# Computed effects of binder edits at a helical site on an ECF sigma factor

Target, an RNA polymerase sigma-70 factor of the ECF subfamily from *Chitinophaga terrae* (possibly one domain of it): MDQLLLGVKNNEEPAFEQVYKLKREKVLAFFYKKTRSVDDAADLMQSVFFRFWKYRHTIDVYATIDQHLFQLAKHVYIDYLRTSKRHANEPIEAHEFPADENNYDYLERESVLYHLKSEAPLNQRIFLLNKLHGYSYQQIAHLLSMPVKSIDNYINKTLKRLRKKLN
Starting binder, a 76-residue minibinder: SSWLDDLEEMYERVKSGDKNIDEDEVRFVAKMSQFGVDFKERLANLPEMSKEELKAYKKKLKKQKKMVETLYKVLQ

Predicted structure:
Amino acid sequence: MDQLLLGVKNNEEPAFEQVYKLKREKVLAFFYKKTRSVDDAADLMQSVFFRFWKYRHTIDVYATIDQHLFQLAKHVYIDYLRTSKRHANEPIEAHEFPADENNYDYLERESVLYHLKSEAPLNQRIFLLNKLHGYSYQQIAHLLSMPVKSIDNYINKTLKRLRKKLN
Amino acid sequence: SSWLDDLEEMYERVKSGDKNIDEDEVRFVAKMSQFGVDFKERLANLPEMSKEELKAYKKKLKKQKKMVETLYKVLQ
């Protein structure tokens, strides 16, 4: 269990500040390699940490700080590409993740997170690991010591219930 | 949305006198934006930017610093 992630999950701002200072340069370097712009990289890095705090209650404290941050970085970068006129002509398939499964807008994401709270704790955890934090079924199965088929079943049942509530 | 969108949205709500603002949210946006501004100020010393890039960078940063200052004044 990561003590800094636990602190951040529990609204402890000093824990968040420590993660920020510890990781900001690594996240900056990730974006600089992709954008070759210090200004863009700095803004993308800062957006990662804004989202990290905003969604802190969904943190899995048994994952790593890097796993959480770089999954957010992927989502931030996809959003950057979609809104950047500089990259409007690049083929989507060359550098993306499927838009419809991992790219809920902010308002839709908040509605999903709200209704997810009515699910059993295990269902919430499995869903967040896969859909918010981007873990594969195999990674979740390994982390939780569960069969991959069980992970698939939990996710699909949770999705079905959420779709009824969101429609 | 970017952190800049969140900062600008909060700035406009504060500037317009929105009475439904959550003070804790204002404090968080101000604090996080200050971290970003301070770090971006340090990055201005890096040689990777041309004079033209650095000038635009500093102008943008100055605007961001003013937005953060406005948020902190409301919290006082």

Sigma factors direct RNA polymerase to promoters. The site lay on helices of the target and mixed three surfaces: acidic residues (E13, E17, D39, D43), an aromatic and nonpolar stretch (F16, F49, F50, W53), and a pocket lined by Y20, R24, E25, L28, V38 and M45.

In the starting binder, helix 2 supplied most contacts. F28 packed against target F50 and W53, M32 against F16, F49 and F50, F35 against E17 and Y20, F39 against R24, E25, L28 and M45, and L43 against L28 and V38. K31 paired with E13 and E17, and K40 with D39 and D43. From helix 1, W3 hydrogen-bonded to D43; from helix 3, K60 paired with D39 and D43.

No binding was measured: structures and effects alike were computed, each effect being read from a model's confidence in the interface. Each mutant was compared with the template, the best design so far, which changed only when a mutant was predicted to be better.

## 1. K31E/L43I

The first mutant joined K31E and L43I, both in binder helix 2. The short version for K31E/L43I: likely much worse binding. The template was kept. K31 had formed salt bridges with target E13 and E17, and L43 had packed on L28 and V38. The mutant could not be placed reliably, so its new contacts are unknown. Glutamate at 31 would probably have met the two target acids with like charge; the share due to L43I was not isolated.

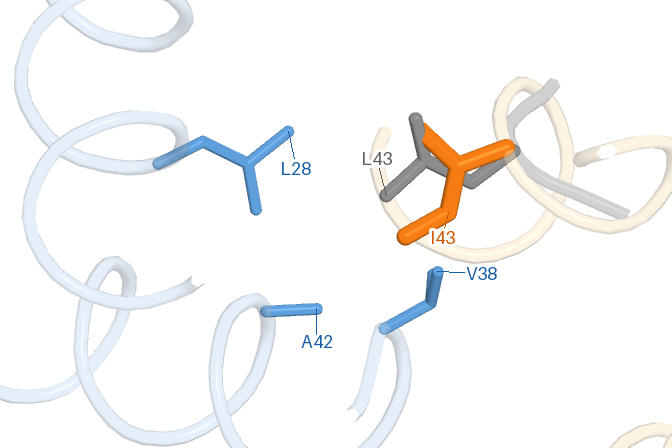
Close-up of L43I laid onto the earlier design's pose, with the old side chain in gray, the new one in orange, and target L28, V38 and A42 in blue. The close-ups each come from a single predicted structure, whose polar contacts are dashed; a bond that most other predictions lack is treated as absent in the text.

## 2. V29E/F35Y

This mutant paired V29E with F35Y, again in helix 2. The complex formed by the target and the binder bearing V29E/F35Y was predicted to be much looser than with the template, which stayed in place. Y35 kept the packing of F35 on target E17 and Y20 and its backbone hydrogen bond to Y20, while adding contact with F16 and a hydrogen bond to E17. E29 now packed on F50, which V29 had only grazed, and M32 lost F49. A charged side chain against aromatic F50 may have been costly, but the pair was not separated.

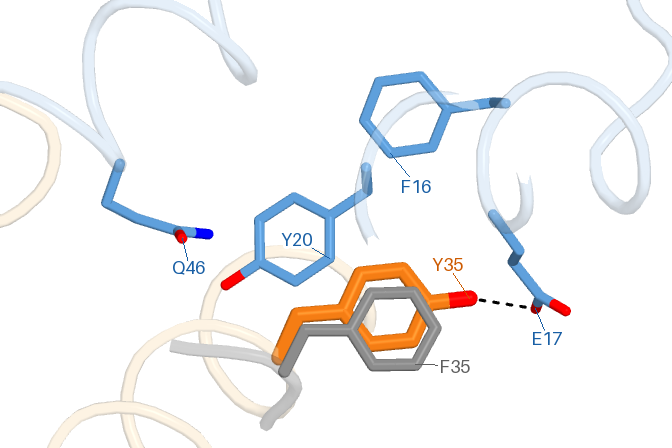
Close-up of F35Y with target F16, E17, Y20 and Q46.

## 3. L4I/L43F

Here L4I, in helix 1, was combined with L43F, in helix 2, and the pair was predicted to lower binding by a large margin. The template did not change. I4 made the same slight contact with target D43 as L4 had, and F43 still packed on L28 and V38. Nearby, L46 gained packing on V38 while M49 lost it. These contacts do not explain so large a predicted drop.

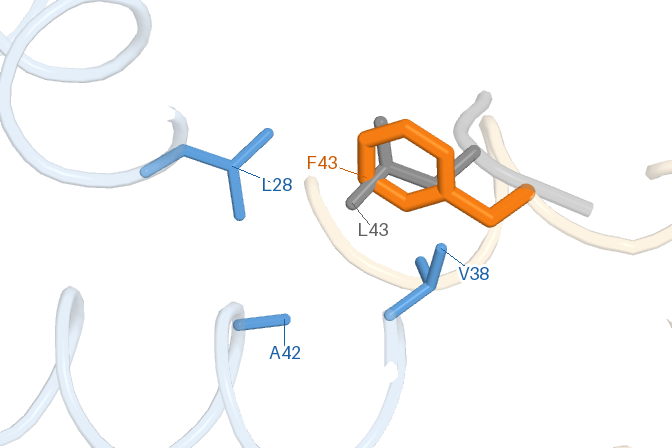
Close-up of L43F with target L28, V38 and A42.

## 4. F28Y/K60F

Note on the next mutant, F28Y in helix 2 with K60F in helix 3: it was expected to weaken the complex with the target severely. The template was retained. F28 had packed on target F50 and W53, and K60 had bridged D39 and D43. The model gave no dependable placement for either replacement. Phenylalanine carries no charge, so K60F necessarily gave up the pairing with the two aspartates, a plausible cost; F28Y may also have contributed.

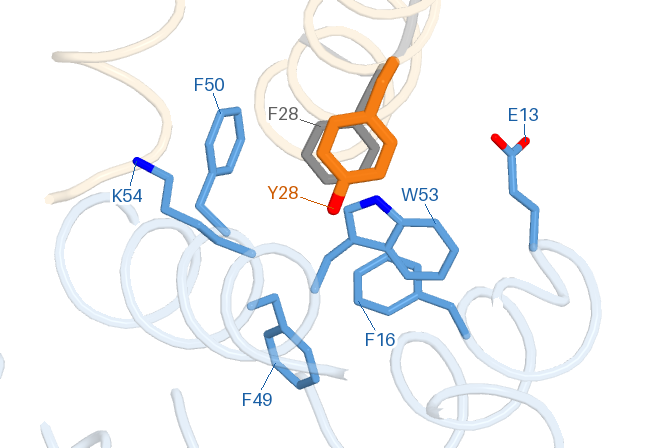
Close-up of F28Y laid onto the earlier design's pose, with target E13, F16, F49, F50, W53 and K54.

## 5. F28L/S33D

F28L and S33D, both in helix 2, made up this mutant. The short version for F28L/S33D: likely far worse binding, with the template left as it was. F28 had packed on target F50 and W53, whereas S33 had made only marginal contact with F50. The mutant's interface was too uncertain to read. One possible reason is that D33 brought a negative charge close to nonpolar F50, though the effect of F28L cannot be separated from it.

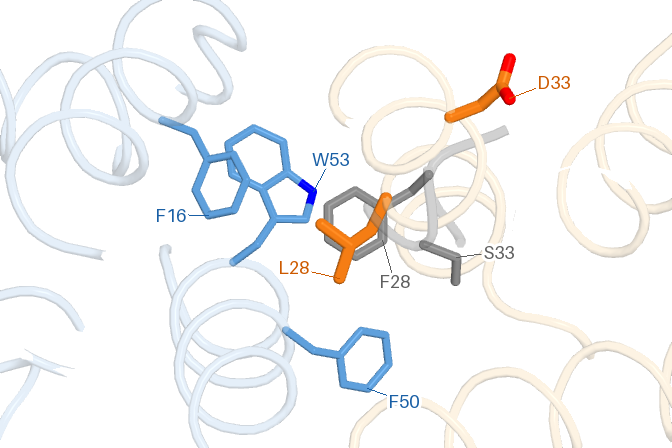
Close-up of F28L and S33D with target F16, F50 and W53.

## 6. F35I/R42F

The next mutant carried F35I and R42F, in the middle and later part of helix 2. The complex formed by the target and the binder bearing F35I/R42F was predicted to be far looser than with the template, which stood. F35 had packed on target E17 and Y20 and made a backbone hydrogen bond to Y20. R42 had sat near R24, a like charge, so its removal might have been expected to help. Without a trustworthy pose, the contacts leave the result unexplained and the two edits unresolved.

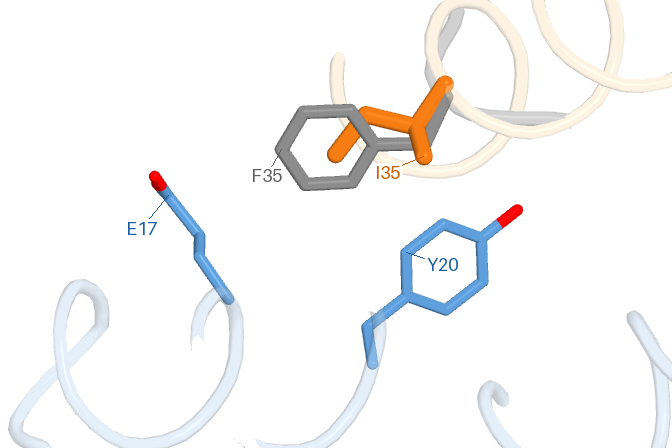
Close-up of F35I laid onto the earlier design's pose, with target E17 and Y20.

## 7. F28V/F39Y

This mutant joined F28V and F39Y in helix 2. Here F28V/F39Y was predicted to raise binding, and both edits were carried into the template. V28 kept only light contact with target E13 and W53, where F28 had packed on F50 and W53. Y39 retained all the packing of F39 on R24, E25, L28 and M45. Elsewhere, R27 gained a salt bridge with E13, K31 lost its bridge to E17, and M32 lost F49. Tyrosine, both aromatic and polar, probably suited a pocket that mixes charged and nonpolar residues. The contribution of each edit remained open.

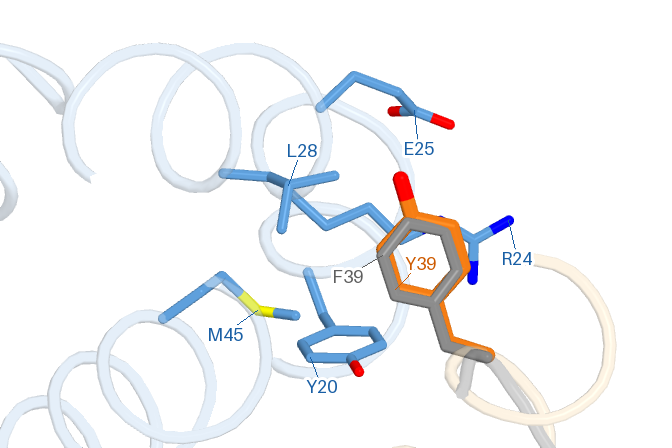
Close-up of F39Y with target Y20, R24, E25, L28 and M45.

## 8. V28M/R42E

Note on V28M with R42E, both in helix 2: the pair was expected to leave the complex with the target about unchanged, and neither edit was carried forward. M28 packed on target F50 and W53, more than V28 had. E42 replaced the like-charge approach of R42 to R24 with a salt bridge, and V29 gained F50. Against this, R27 lost its bridge to E13, Y39 lost E25, and E48 lost Y32. The gains and losses may simply have offset one another.

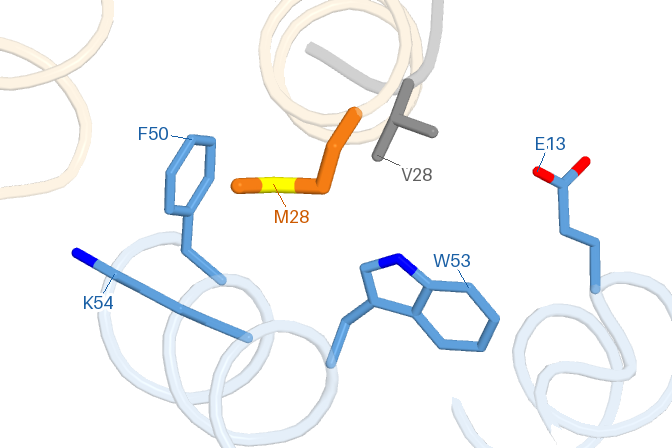
Close-up of V28M with target E13, F50, W53 and K54.

## 9. S33H/E48Y

S33H, in helix 2, was tested with E48Y, in the loop that follows. The short version for S33H/E48Y: likely much worse binding. The template was unchanged. H33 kept a slight contact with target Q46 but lost the one S33 had with F50. Y48 packed on V38, whereas E48 had packed on Y32. K31 regained its salt bridge with E17, yet W3 lost both its hydrogen bond to D43 and its packing on F50. That loosening at W3 is a plausible reason, although neither edit can be blamed alone.

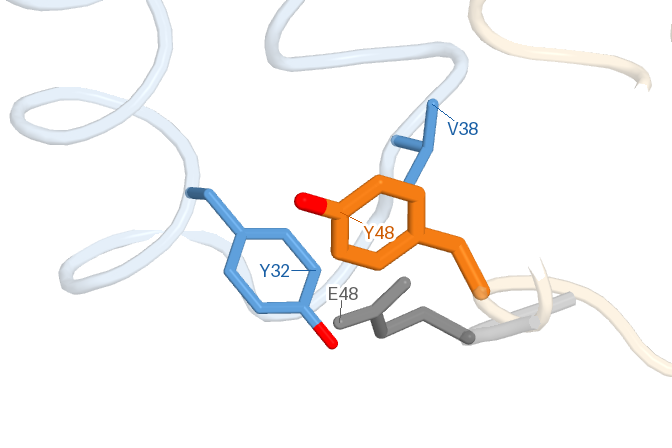
Close-up of E48Y with target Y32 and V38.

## 10. G36N/E48M

The next mutant combined G36N in helix 2 with E48M in the loop. The complex formed by the target and the binder bearing G36N/E48M was predicted to be much looser than with the template, which was kept. N36 packed on target Q46, where G36 had barely reached Y20 and Q46; M48 exchanged Y32 for V38. R27 lost its bridge to E13, and the backbone hydrogen bonds of M32 to Q46 and F35 to Y20 disappeared. Added bulk at a glycine may have pushed the helix off its partners.

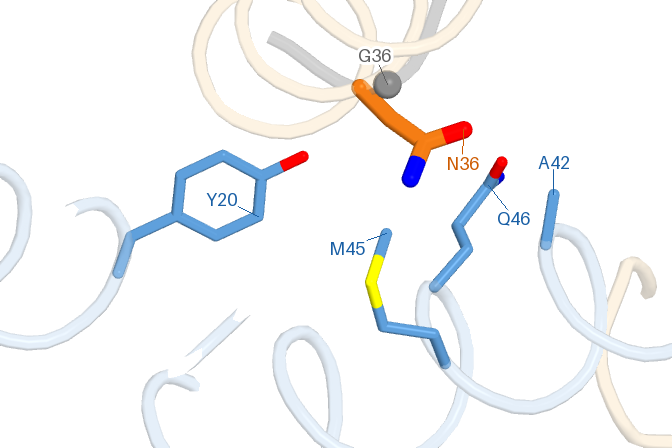
Close-up of G36N with target Y20, A42, M45 and Q46.

## 11. M32I/Y39W

Both edits here, M32I and Y39W, lay in helix 2, and together they were predicted to lower binding by a wide margin. The template remained. M32 had packed on target F16, F50 and W53 and made a backbone hydrogen bond to Q46; Y39 had packed on R24, E25, L28 and M45. No clear interface was predicted for the mutant. Tryptophan may have been too large for the pocket that held Y39, but M32I could equally have been responsible.

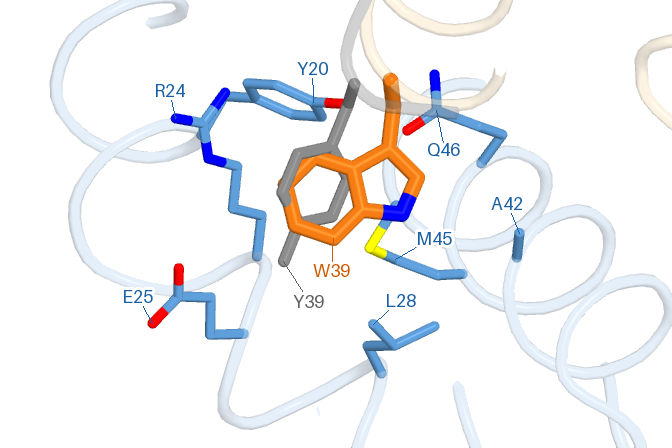
Close-up of Y39W with target Y20, R24, E25, L28, A42, M45 and Q46.

## 12. S1D/R27L

Note on S1D, in the first loop, with R27L, in helix 2: the mutant was expected to weaken the complex with the target greatly, so the template was retained. S1 had only brushed target R51, while R27 had formed a salt bridge with E13. The new contacts could not be established. Leucine cannot pair with an acid, so loss of the R27 bridge is a reasonable, though unisolated, explanation.

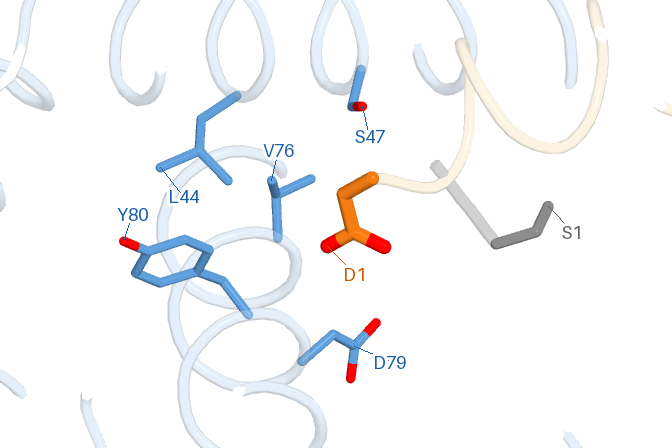
Close-up of S1D laid onto the earlier design's pose, with target L44, S47, V76, D79 and Y80.

## 13. V29L/K31E

This mutant brought together V29L and K31E, two positions apart in helix 2. The short version for V29L/K31E: likely far worse binding, and the template stayed. V29 had touched target F50 only lightly, while K31 had held a salt bridge with E13. The predicted arrangement was again too unsure to give contacts. Reversing the charge at 31 would probably have set acid against acid; any part played by V29L is unknown.

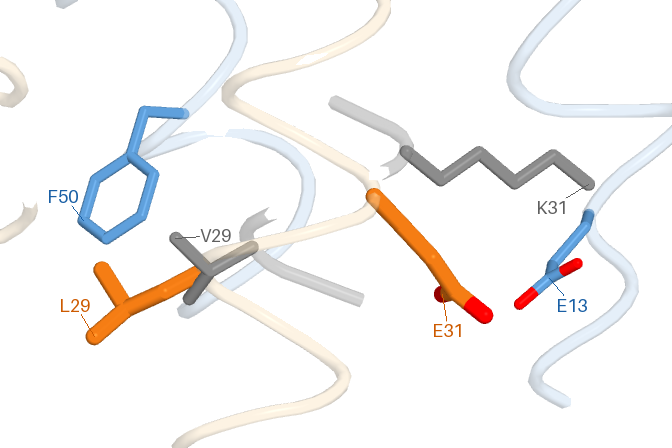
Close-up of K31E and V29L with target E13 and F50.

## 14. S2A/R42Q

S2A, in the first loop, was joined to R42Q, in helix 2. The complex formed by the target and the binder bearing S2A/R42Q was predicted to be much looser than with the template, which did not change. A2 gained a backbone hydrogen bond to target S47, and Q42 removed the like charge near R24. W3 gained a hydrogen bond to the backbone of D43, and K31 packed on E13, but R27 lost its bridge to E13. That single loss seems too little to explain the size of the drop.

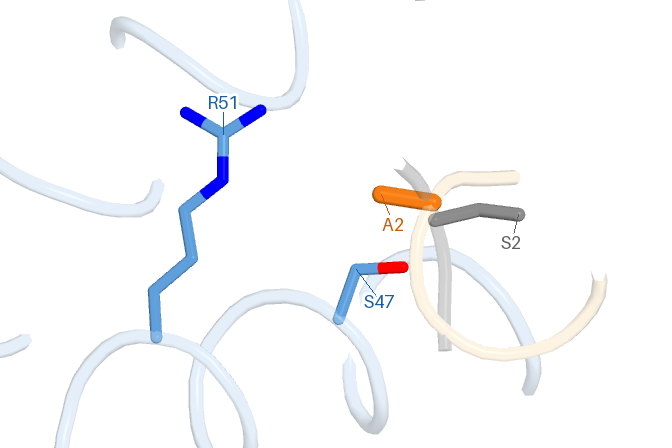
Close-up of S2A with target S47 and R51.

## 15. S2V/V29I

Here S2V, in the first loop, accompanied V29I, in helix 2, and the pair was predicted to lower binding substantially. The template was kept. V2 lost the faint contact S2 had made with target S47, while I29 packed on F50, which V29 had scarcely met. W3 lost its hydrogen bond to D43. Giving up that polar contact may have outweighed the extra nonpolar packing, but which edit caused the loss is uncertain.

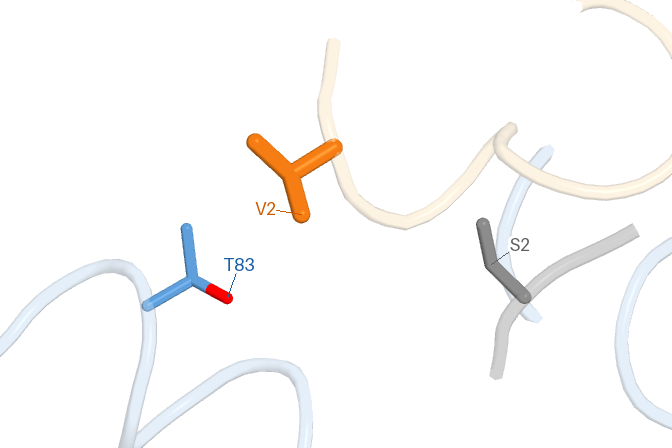
Close-up of S2V, with the old binder laid onto the new pose, and target T83.

## 16. V28M/F35L

Note on V28M with F35L, both in helix 2: the pair was expected to strengthen the complex with the target, and both edits entered the template. M28 packed on target E13, F16 and W53, where V28 had made only light contact with E13 and W53. L35 kept the packing of F35 on F16, E17 and Y20 but lost its backbone hydrogen bond to Y20; W3 lost packing on S47. Methionine's longer nonpolar side chain probably made better use of the surface near F16 and W53, though the share of F35L was not isolated.

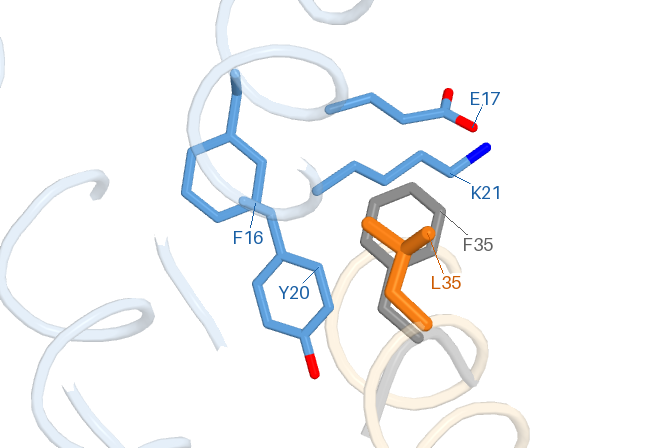
Close-up of F35L with target F16, E17, Y20 and K21.

## Final design and lessons for this site

Best binder overall, predicted to bind better than the start and carrying F28M/F35L/F39Y: SSWLDDLEEMYERVKSGDKNIDEDEVRMVAKMSQLGVDYKERLANLPEMSKEELKAYKKKLKKQKKMVETLYKVLQ

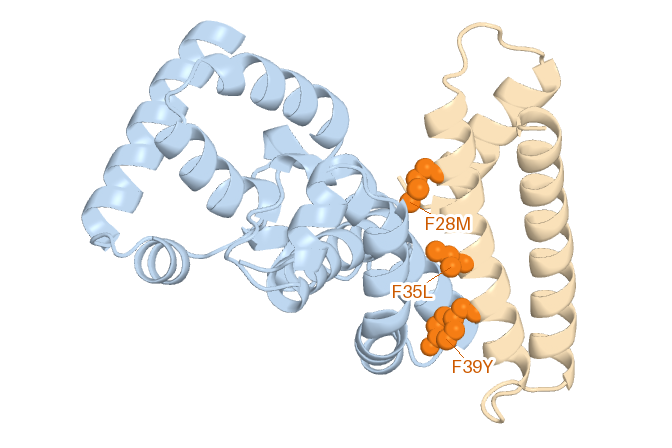
The whole final complex, with the target in pale blue, the binder in pale orange, and the side chains that differ from the start as orange spheres.

The predictions favored a binder whose helix 2 laid nonpolar side chains along the target while basic residues met its acids. At 28, methionine reached E13, F16 and W53, but it gave no clear gain when paired with R42E, so its benefit may depend on its partner. At 35, leucine fared well beside V28M, whereas tyrosine and isoleucine appeared only in mutants that fared badly. At 39, tyrosine suited the pocket of R24, E25, L28 and M45; tryptophan came with a large predicted loss, shared with M32I. M32 and L43 are best left as they are, since every mutant that changed them fell sharply.

Basic side chains at 27 and 31 faced E13, and K40 and K60 faced the aspartates D43 and, for K60, D39. Acid at 31 is the clearest thing to avoid: it failed with two different partners. Neutral replacements at 27 and 60 also accompanied large losses, each tested once and in a pair. W3 should keep its hydrogen bond to D43. Bulk at G36, and changes at 29, 33 and 48, found no support, though always in combination. R42 sat near R24 without obvious benefit, yet only glutamate there avoided a predicted loss, and it brought no gain.